# Side-chain changes in a minibinder against an EthD family reductase

Target, a bacterial EthD family reductase: MIKVTVFYGNEEGKSFNMDYYVNTHMPLVQERLTPFGMRYYNVEQGISDTDPNAPPMYVAVGYLLFNDVDGVHEGFKTHGRELVGDVKNFTDIEPKFLISELVA

Starting binder: GVELSKLSPEEKKEFFEENEKELSFLLNIAIEYLISFLPDDVKEEYGLEVKDVEASKKELKKRLMEDPEAAVDFIEEFMDPEIVEDLLR

The predicted pose of the binder on its target:
Amino acid sequence: MIKVTVFYGNEEGKSFNMDYYVNTHMPLVQERLTPFGMRYYNVEQGISDTDPNAPPMYVAVGYLLFNDVDGVHEGFKTHGRELVGDVKNFTDIEPKFLISELVA
Amino acid sequence: GVELSKLSPEEKKEFFEENEKELSFLLNIAIEYLISFLPDDVKEEYGLEVKDVEASKKELKKRLMEDPEAAVDFIEEFMDPEIVEDLLR
């Protein structure tokens, strides 16, 4: 099982539209990438640092679960121009991506 | 919508100058997409080195910001045309 994690950092002066992300962007991602073996996604809203009174490192984190890594690369090769390009519609934060294997 | 590949060099320069802030962000997104998901031979075409990804991303961004025609062509190559067309409205 392969996970694609996308991080949106907590950057001063930048914004993140969670309603668009949850209701428009991530459903679009699932629609485009399900044929490539994407199973489901989750969205996390940053709450705090490990110190509960300090702001979080990330305002949002999304993750996609895939059957295998080939589906990730073929899916984003096919649709990434649309899906990654949609980021401008909900944030001015540059996303950072991690592709990882679930080992536990 | 407007096909960016059909713009003259001067039209591409004008488009870049009129939309510089938005295109700067799209360049960041396009570079991140390229490095994260596309094959090594495509990355090498743009000088992105696996061993020093952050430095080569910064250099590519600097080079593109200094060359409006190249920047517009790069965005058209790696961004959905519909997304770019929204900048023209």

All structures and binding outcomes here are computed predictions, and none has been measured.

## Trial 1: E32D and L87Y

Glu32, in the binder's first helix, formed a salt bridge with target Lys96 and packed against target Phe97. Binder Leu87, in the fifth helix, only grazed target Lys88.

Predicted affinity declined sharply from the parent, here the starting binder, and the pair was discarded. The variant could not be placed reliably on the target. Aspartate keeps the charge but may be too short to reach Lys96, although the bulkier tyrosine could also have been responsible.

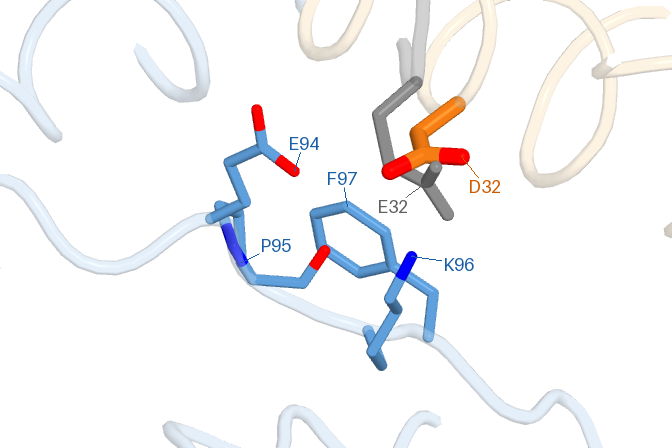
E32D beside target Lys96 and Phe97, with the old side chain in gray, the new one in orange and target residues in blue. Each close-up shows one of several predicted models, with close polar atoms joined by dashes; the text counts only contacts that most of the models share.

## Trial 2: D80H

Asp80, in the loop before the binder's fifth helix, made only slight contact with target Arg81 and Glu82.

According to the structural model, D80H increased binding, and the variant became the parent. His80 packed against both residues and made a backbone-to-backbone hydrogen bond with Arg81. The loop may have sat more snugly, though a backbone bond does not itself require histidine.

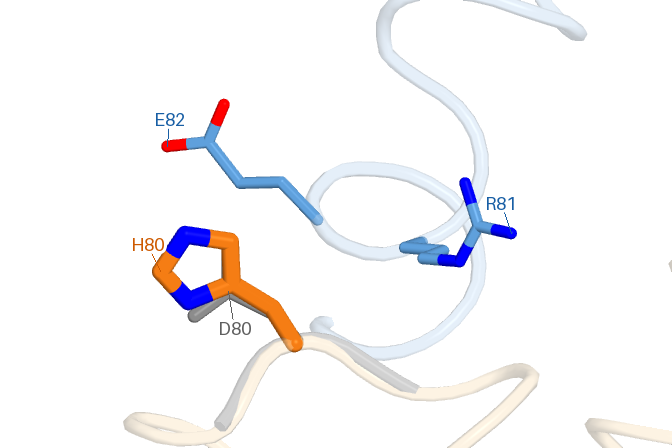
D80H beside target Arg81 and Glu82.

## Trial 3: I29V and I83V

Ile29, in the binder's first helix, lay against target Val84, Val87 and Pro95. Binder Ile83, in the fifth helix, packed on target Gly85 and Lys88 and made a backbone hydrogen bond to Lys88.

Carrying both valines, the binder was predicted to attach more firmly, and both were kept. Val83 preserved the old contacts, while Val29 touched only Val84. The contacts do not explain the gain; perhaps smaller side chains let the helices settle closer.

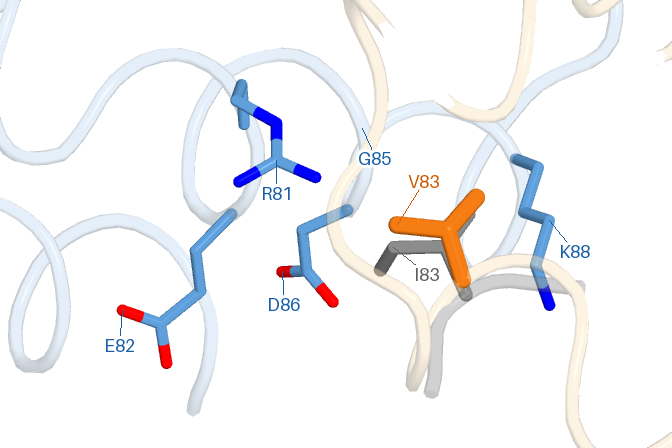
I83V near target Gly85 and Lys88.

## Trial 4: E32D and E54Q

Binder Glu32 still paired with target Lys96 and touched Phe97, while lying near the like charge of target Glu94. Glu54, in the binder's third helix, just brushed Lys96.

Computed affinity fell far below the parent's, so neither change was kept. No dependable binding arrangement emerged. E32D had now accompanied two large losses, suggesting that glutamate's reach mattered, though it was never tested alone.

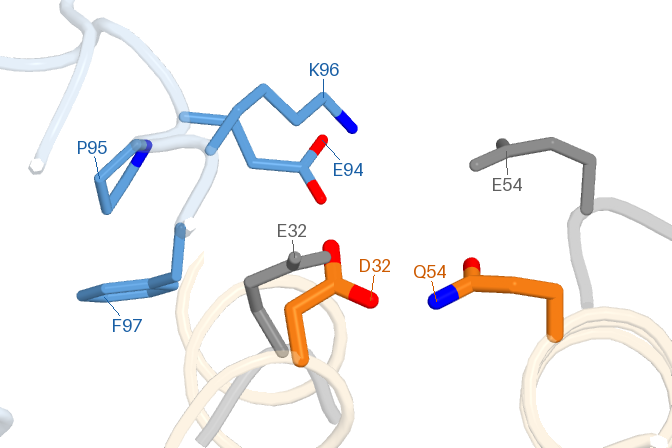
E32D and E54Q with target Glu94, Lys96 and Phe97.

## Trial 5: K57H and H80Y

Lys57, in the binder's third helix, formed a salt bridge with target Glu94 and lay near the similarly charged target Lys96. Binder His80 rested on target Arg81 and Glu82, with its backbone bonded to Arg81.

The model indicated that the pair greatly decreased binding, and the parent was retained. The variant's position was uncertain. Histidine is shorter than lysine and mostly uncharged, so it would probably give up the salt bridge, but its effect could not be separated from the tyrosine's.

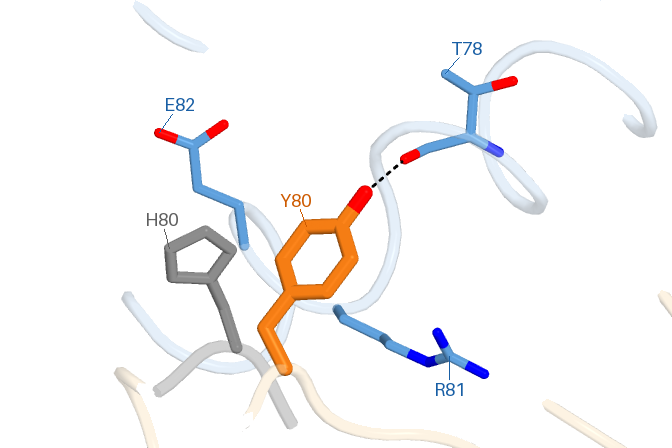
H80Y near target Thr78, Arg81 and Glu82.

## Trial 6: M79L

Binder Met79, in the loop after the fourth helix, made a backbone hydrogen bond to target Arg81 and packed against target Gly85.

With M79L, the binder was expected to attach about as firmly as before, and the parent stayed. Leu79 kept the hydrogen bond but lost Gly85, suggesting that this packing contributed little in this parent.

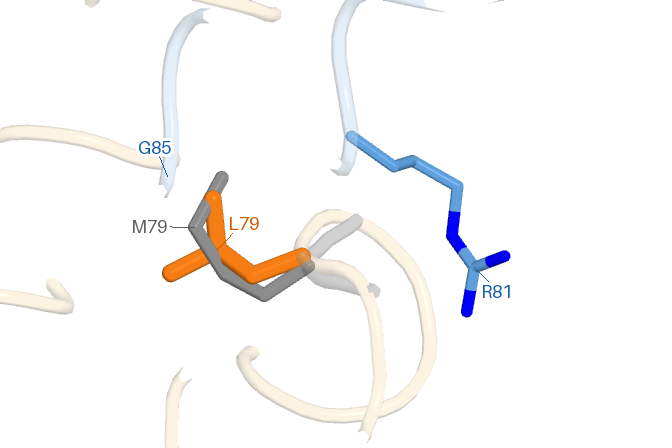
M79L beside target Arg81 and Gly85.

## Trial 7: H80D

This change restored the starting residue in place of binder His80, which packed on target Arg81 and Glu82 and shared a backbone bond with Arg81.

Predicted affinity showed no real departure from the parent, so histidine remained. Asp80 kept those contacts and added a salt bridge with Arg81, while binder Tyr33 gained packing on target Phe76. Aspartate had barely engaged here in the starting binder. With the two valines present, the loop apparently sat well with either residue.

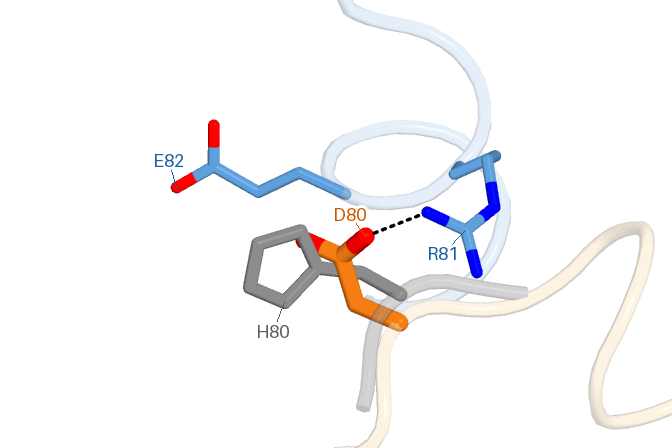
H80D beside target Arg81 and Glu82.

## Trial 8: Y33A and M79L

Tyr33, in the binder's first helix, hydrogen-bonded to the backbone of target Phe76 and lay across target Gly80, Arg81 and Val84. Binder Met79 contacted Arg81 and Gly85.

In the structural model, these changes decreased binding severely, and they were dropped. No trustworthy complex was obtained. Since M79L alone had been neutral in this parent, Y33A was the likely cause. Alanine has neither the ring to cover the target's helical surface nor the hydroxyl to bond to its backbone.

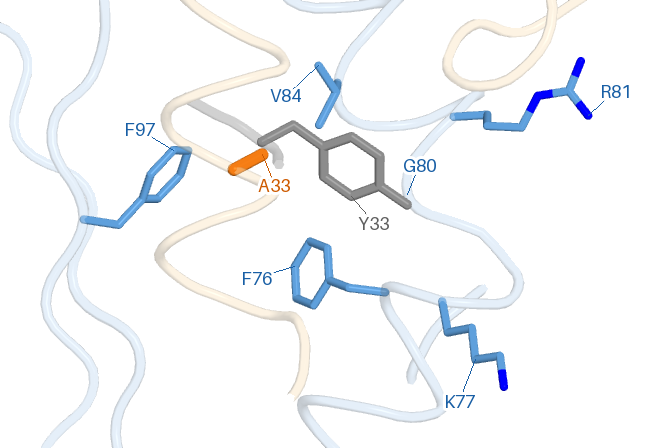
Y33A facing target Phe76, Gly80, Arg81 and Val84.

## Trial 9: F25W and E32L

Phe25, in the binder's first helix, nestled against target Val87, Lys88, Asp92 and Ile93, where a helix gives way to a loop. Binder Glu32 bridged to target Lys96 and touched Phe97.

Carrying this pair, the binder was predicted to attach far less firmly, and the parent stood. The model could not settle on a placement. Tryptophan may have been too large for the site, and leucine cannot form a salt bridge; either could explain the loss.

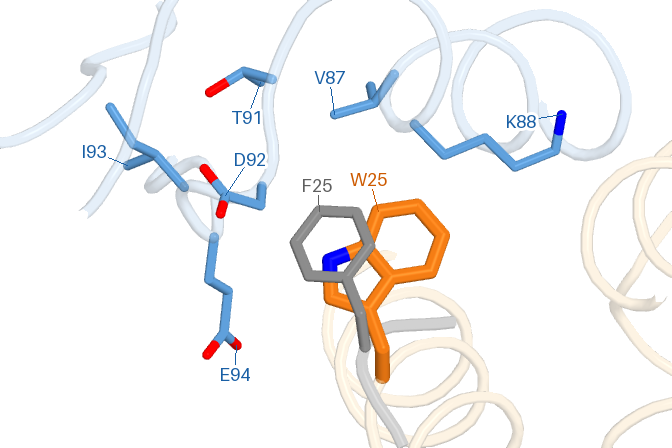
F25W among target Val87, Lys88, Asp92 and Ile93.

## Trial 10: K6D and L26I

Binder Lys6, in a loop near the N-terminus, had no persistent contact with the target. Leu26, in the binder's first helix, packed against target Lys88.

Computed affinity improved over the parent, and both changes were carried forward. Asp6 likewise made no lasting contact, and Ile26 still touched Lys88. Nearby, binder Phe25 gained target Thr91, and binder Val29 gained target Val87. Isoleucine's branching closer to the backbone may have adjusted the helix's fit, but a contribution from K6D could not be excluded.

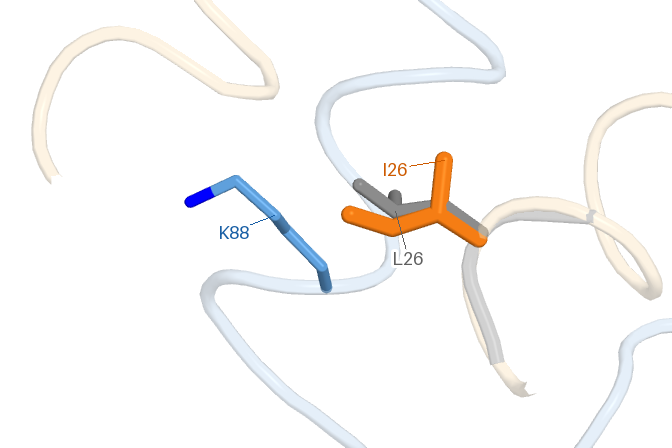
L26I beside target Lys88.

## Trial 11: F78Y and V83F

Phe78, in the binder's fourth helix, lightly touched target Arg81. Binder Val83 sat against target Gly85 and Lys88, with a backbone hydrogen bond to Lys88.

According to the model, the pair decreased binding by a wide margin, and it was set aside. Tyr78 remained marginal. Phe83 kept the packing but lost the hydrogen bond. Binder Phe25 also lost target Thr91, and binder Glu82 no longer lay near target Glu82. A large ring at position 83 may have pushed the fifth helix outward, although F78Y was not ruled out.

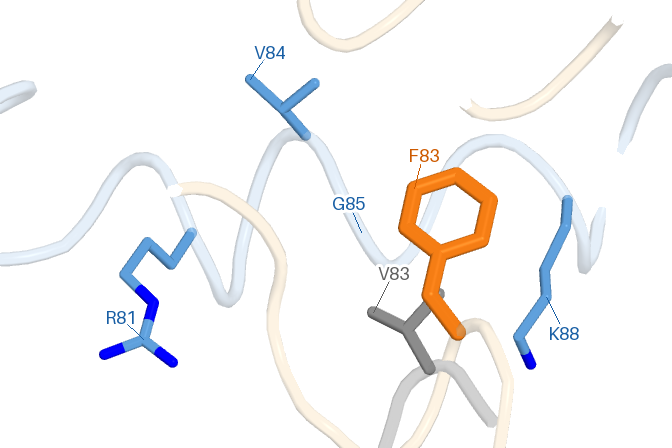
V83F near target Val84, Gly85 and Lys88.

## Trial 12: M79L and H80D

Binder Met79 and His80 both made backbone hydrogen bonds to target Arg81. Met79 also packed on target Gly85, and His80 on target Arg81 and Glu82.

With both replaced, the binder was expected to attach much less firmly, so the parent was kept. Leu79 held its hydrogen bond but lost Gly85, and Asp80 retained only packing on Arg81. Each change had been neutral alone, before K6D and L26I were added. Either the loop could absorb one change but not both, or the newer parent was less tolerant.

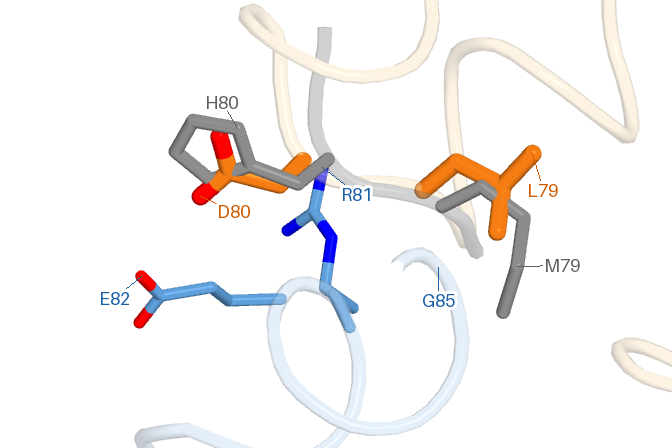
M79L and H80D with target Arg81, Glu82 and Gly85.

## Trial 13: V29Y

Binder Val29 packed against target Val84 and Val87, a hydrophobic patch on the target's helical face.

Predicted affinity dropped steeply from the parent, and valine stayed. The variant had no convincing position on the target. Isoleucine and valine had both fitted here, so tyrosine was probably too bulky, and it may have brought a hydroxyl into nonpolar surroundings.

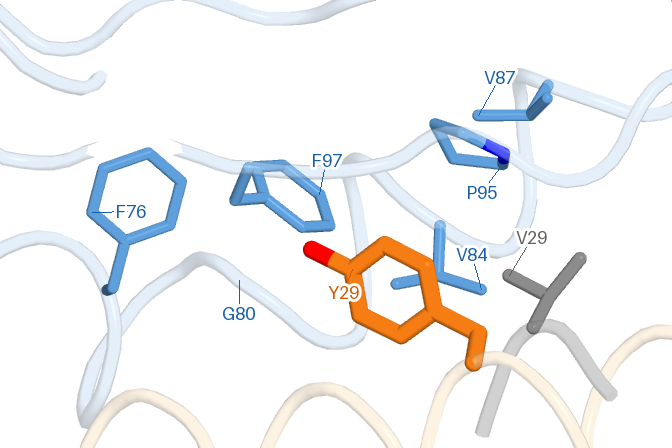
V29Y near target Val84, Val87, Pro95 and Phe97.

## Trial 14: N28D and Y33E

Asn28, in the binder's first helix, touched target Glu94. Binder Tyr33 covered target Gly80, Arg81 and Val84 and bonded to the backbone of target Phe76.

The structural model had this pair decreasing binding drastically, and neither change was adopted. The arrangement of the complex was unresolved. Asp28 would put a negative charge beside Glu94, while Glu33 would replace a broad ring with a charge near Val84. Both were plausible liabilities.

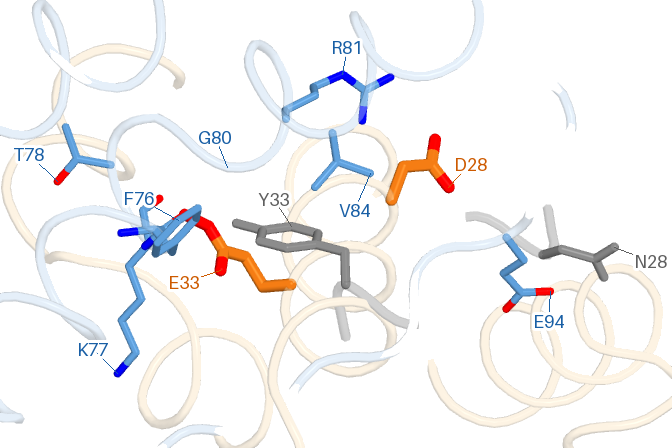
N28D and Y33E with target Phe76, Arg81, Val84 and Glu94.

## Trial 15: S36D and E76Q

Ser36, in the binder's first helix, lay against Phe97 on a target strand. Glu76, in the binder's fourth helix, made a backbone hydrogen bond to target Arg81.

Carrying these changes, the binder was predicted to hold far less firmly, and the parent remained. It could not be positioned with confidence. Aspartate is costly to strip of water against an aromatic ring. Glutamine could keep a backbone bond but would lose any charge attraction to Arg81, so the cause stayed open.

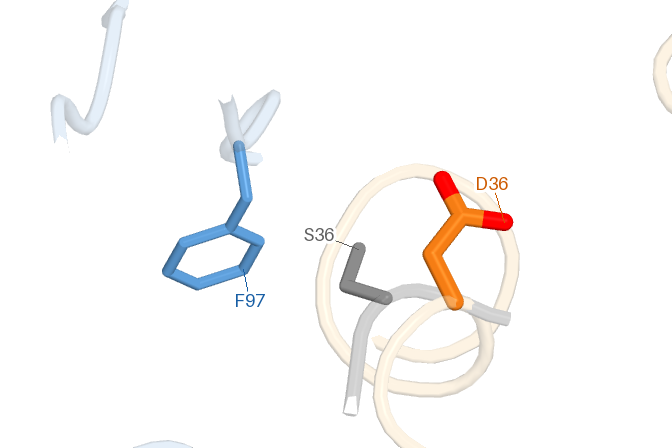
S36D beside target Phe97, with the variant laid onto the parent's pose.

## Trial 16: H80Y and E82D

Binder His80 packed on target Arg81 and Glu82 and shared a backbone bond with Arg81. The binder's own Glu82, in its fifth helix, lay near the like charge of target Glu82.

Computed affinity declined from the parent, and the pair was not kept. Tyr80 reproduced histidine's contacts, Asp82 had no consistent target contact, and binder Phe25 lost target Thr91. Removing a like-charge contact thus brought no net gain. Because Tyr80 could be accommodated here, K57H became the likelier cause of the loss in trial 5, though the parents differed.

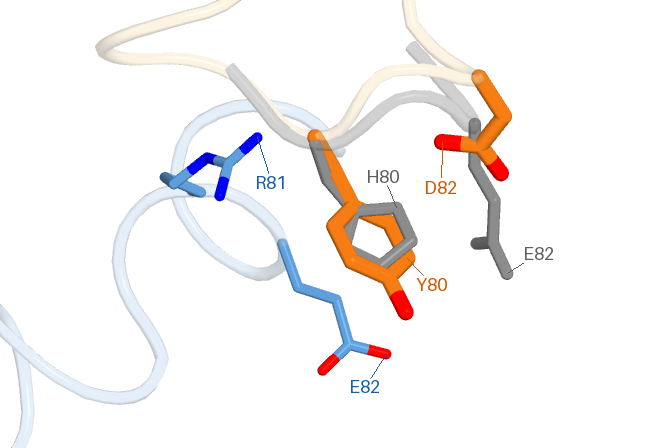
H80Y and E82D beside target Arg81 and Glu82.

## The final design

The best design came from trial 10 and carried K6D, L26I, I29V, D80H and I83V. It had a confidently modelled interface and was predicted to bind far better than the starting binder.

Final sequence: GVELSDLSPEEKKEFFEENEKELSFILNVAIEYLISFLPDDVKEEYGLEVKDVEASKKELKKRLMEDPEAAVDFIEEFMHPEVVEDLLR

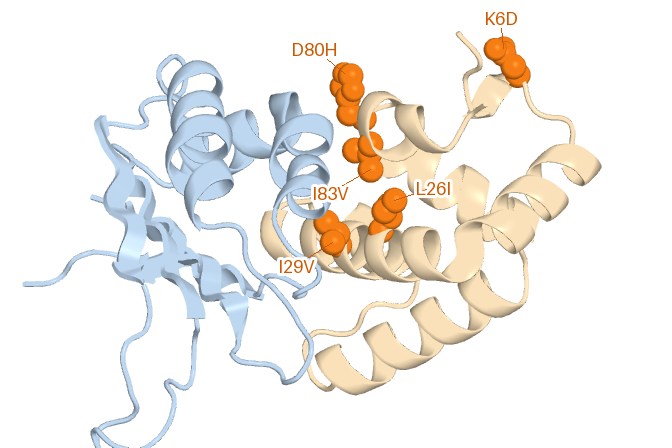
The final complex, with the target in pale blue, the binder in pale orange and side chains that differ from the start as orange spheres.

## What this target wants from a binder

The predictions favored a first helix with aromatic side chains flanking a compact hydrophobic one. Binder Phe25 fitted against target Val87, Lys88 and the loop from Thr91 to Ile93, with Ile26 also on Lys88. Val29 met target Val84 and Val87, and Tyr33 supplied a ring and a hydrogen bond to the target's backbone. Binder Phe37, never varied, packed among target Val4, Val72, Phe76, Phe97 and Ile99.

Along the target's loop and strand, the models favored long charged side chains: binder Glu32 for target Lys96 and binder Lys57 for target Glu94. Neutral Asn28 and small Ser36 sat against target Glu94 and Phe97. These preferences rested on paired changes and were therefore less certain.

On the other side, binder residues 76, 77, 79 and 80 held target Arg81 through backbone hydrogen bonds, so loop shape probably mattered more than any single side chain. Compact binder Val83 lay against target Gly85 and Lys88, and binder Asp86 formed a salt bridge with Lys88.

The predictions argued against large rings at binder position 29 and probably 83, against giving up Tyr33 or Glu32, and tentatively against new negative charges beside target Glu94 or Phe97. They also gave reason to recheck individually tolerated changes when combining them or moving them to a new parent.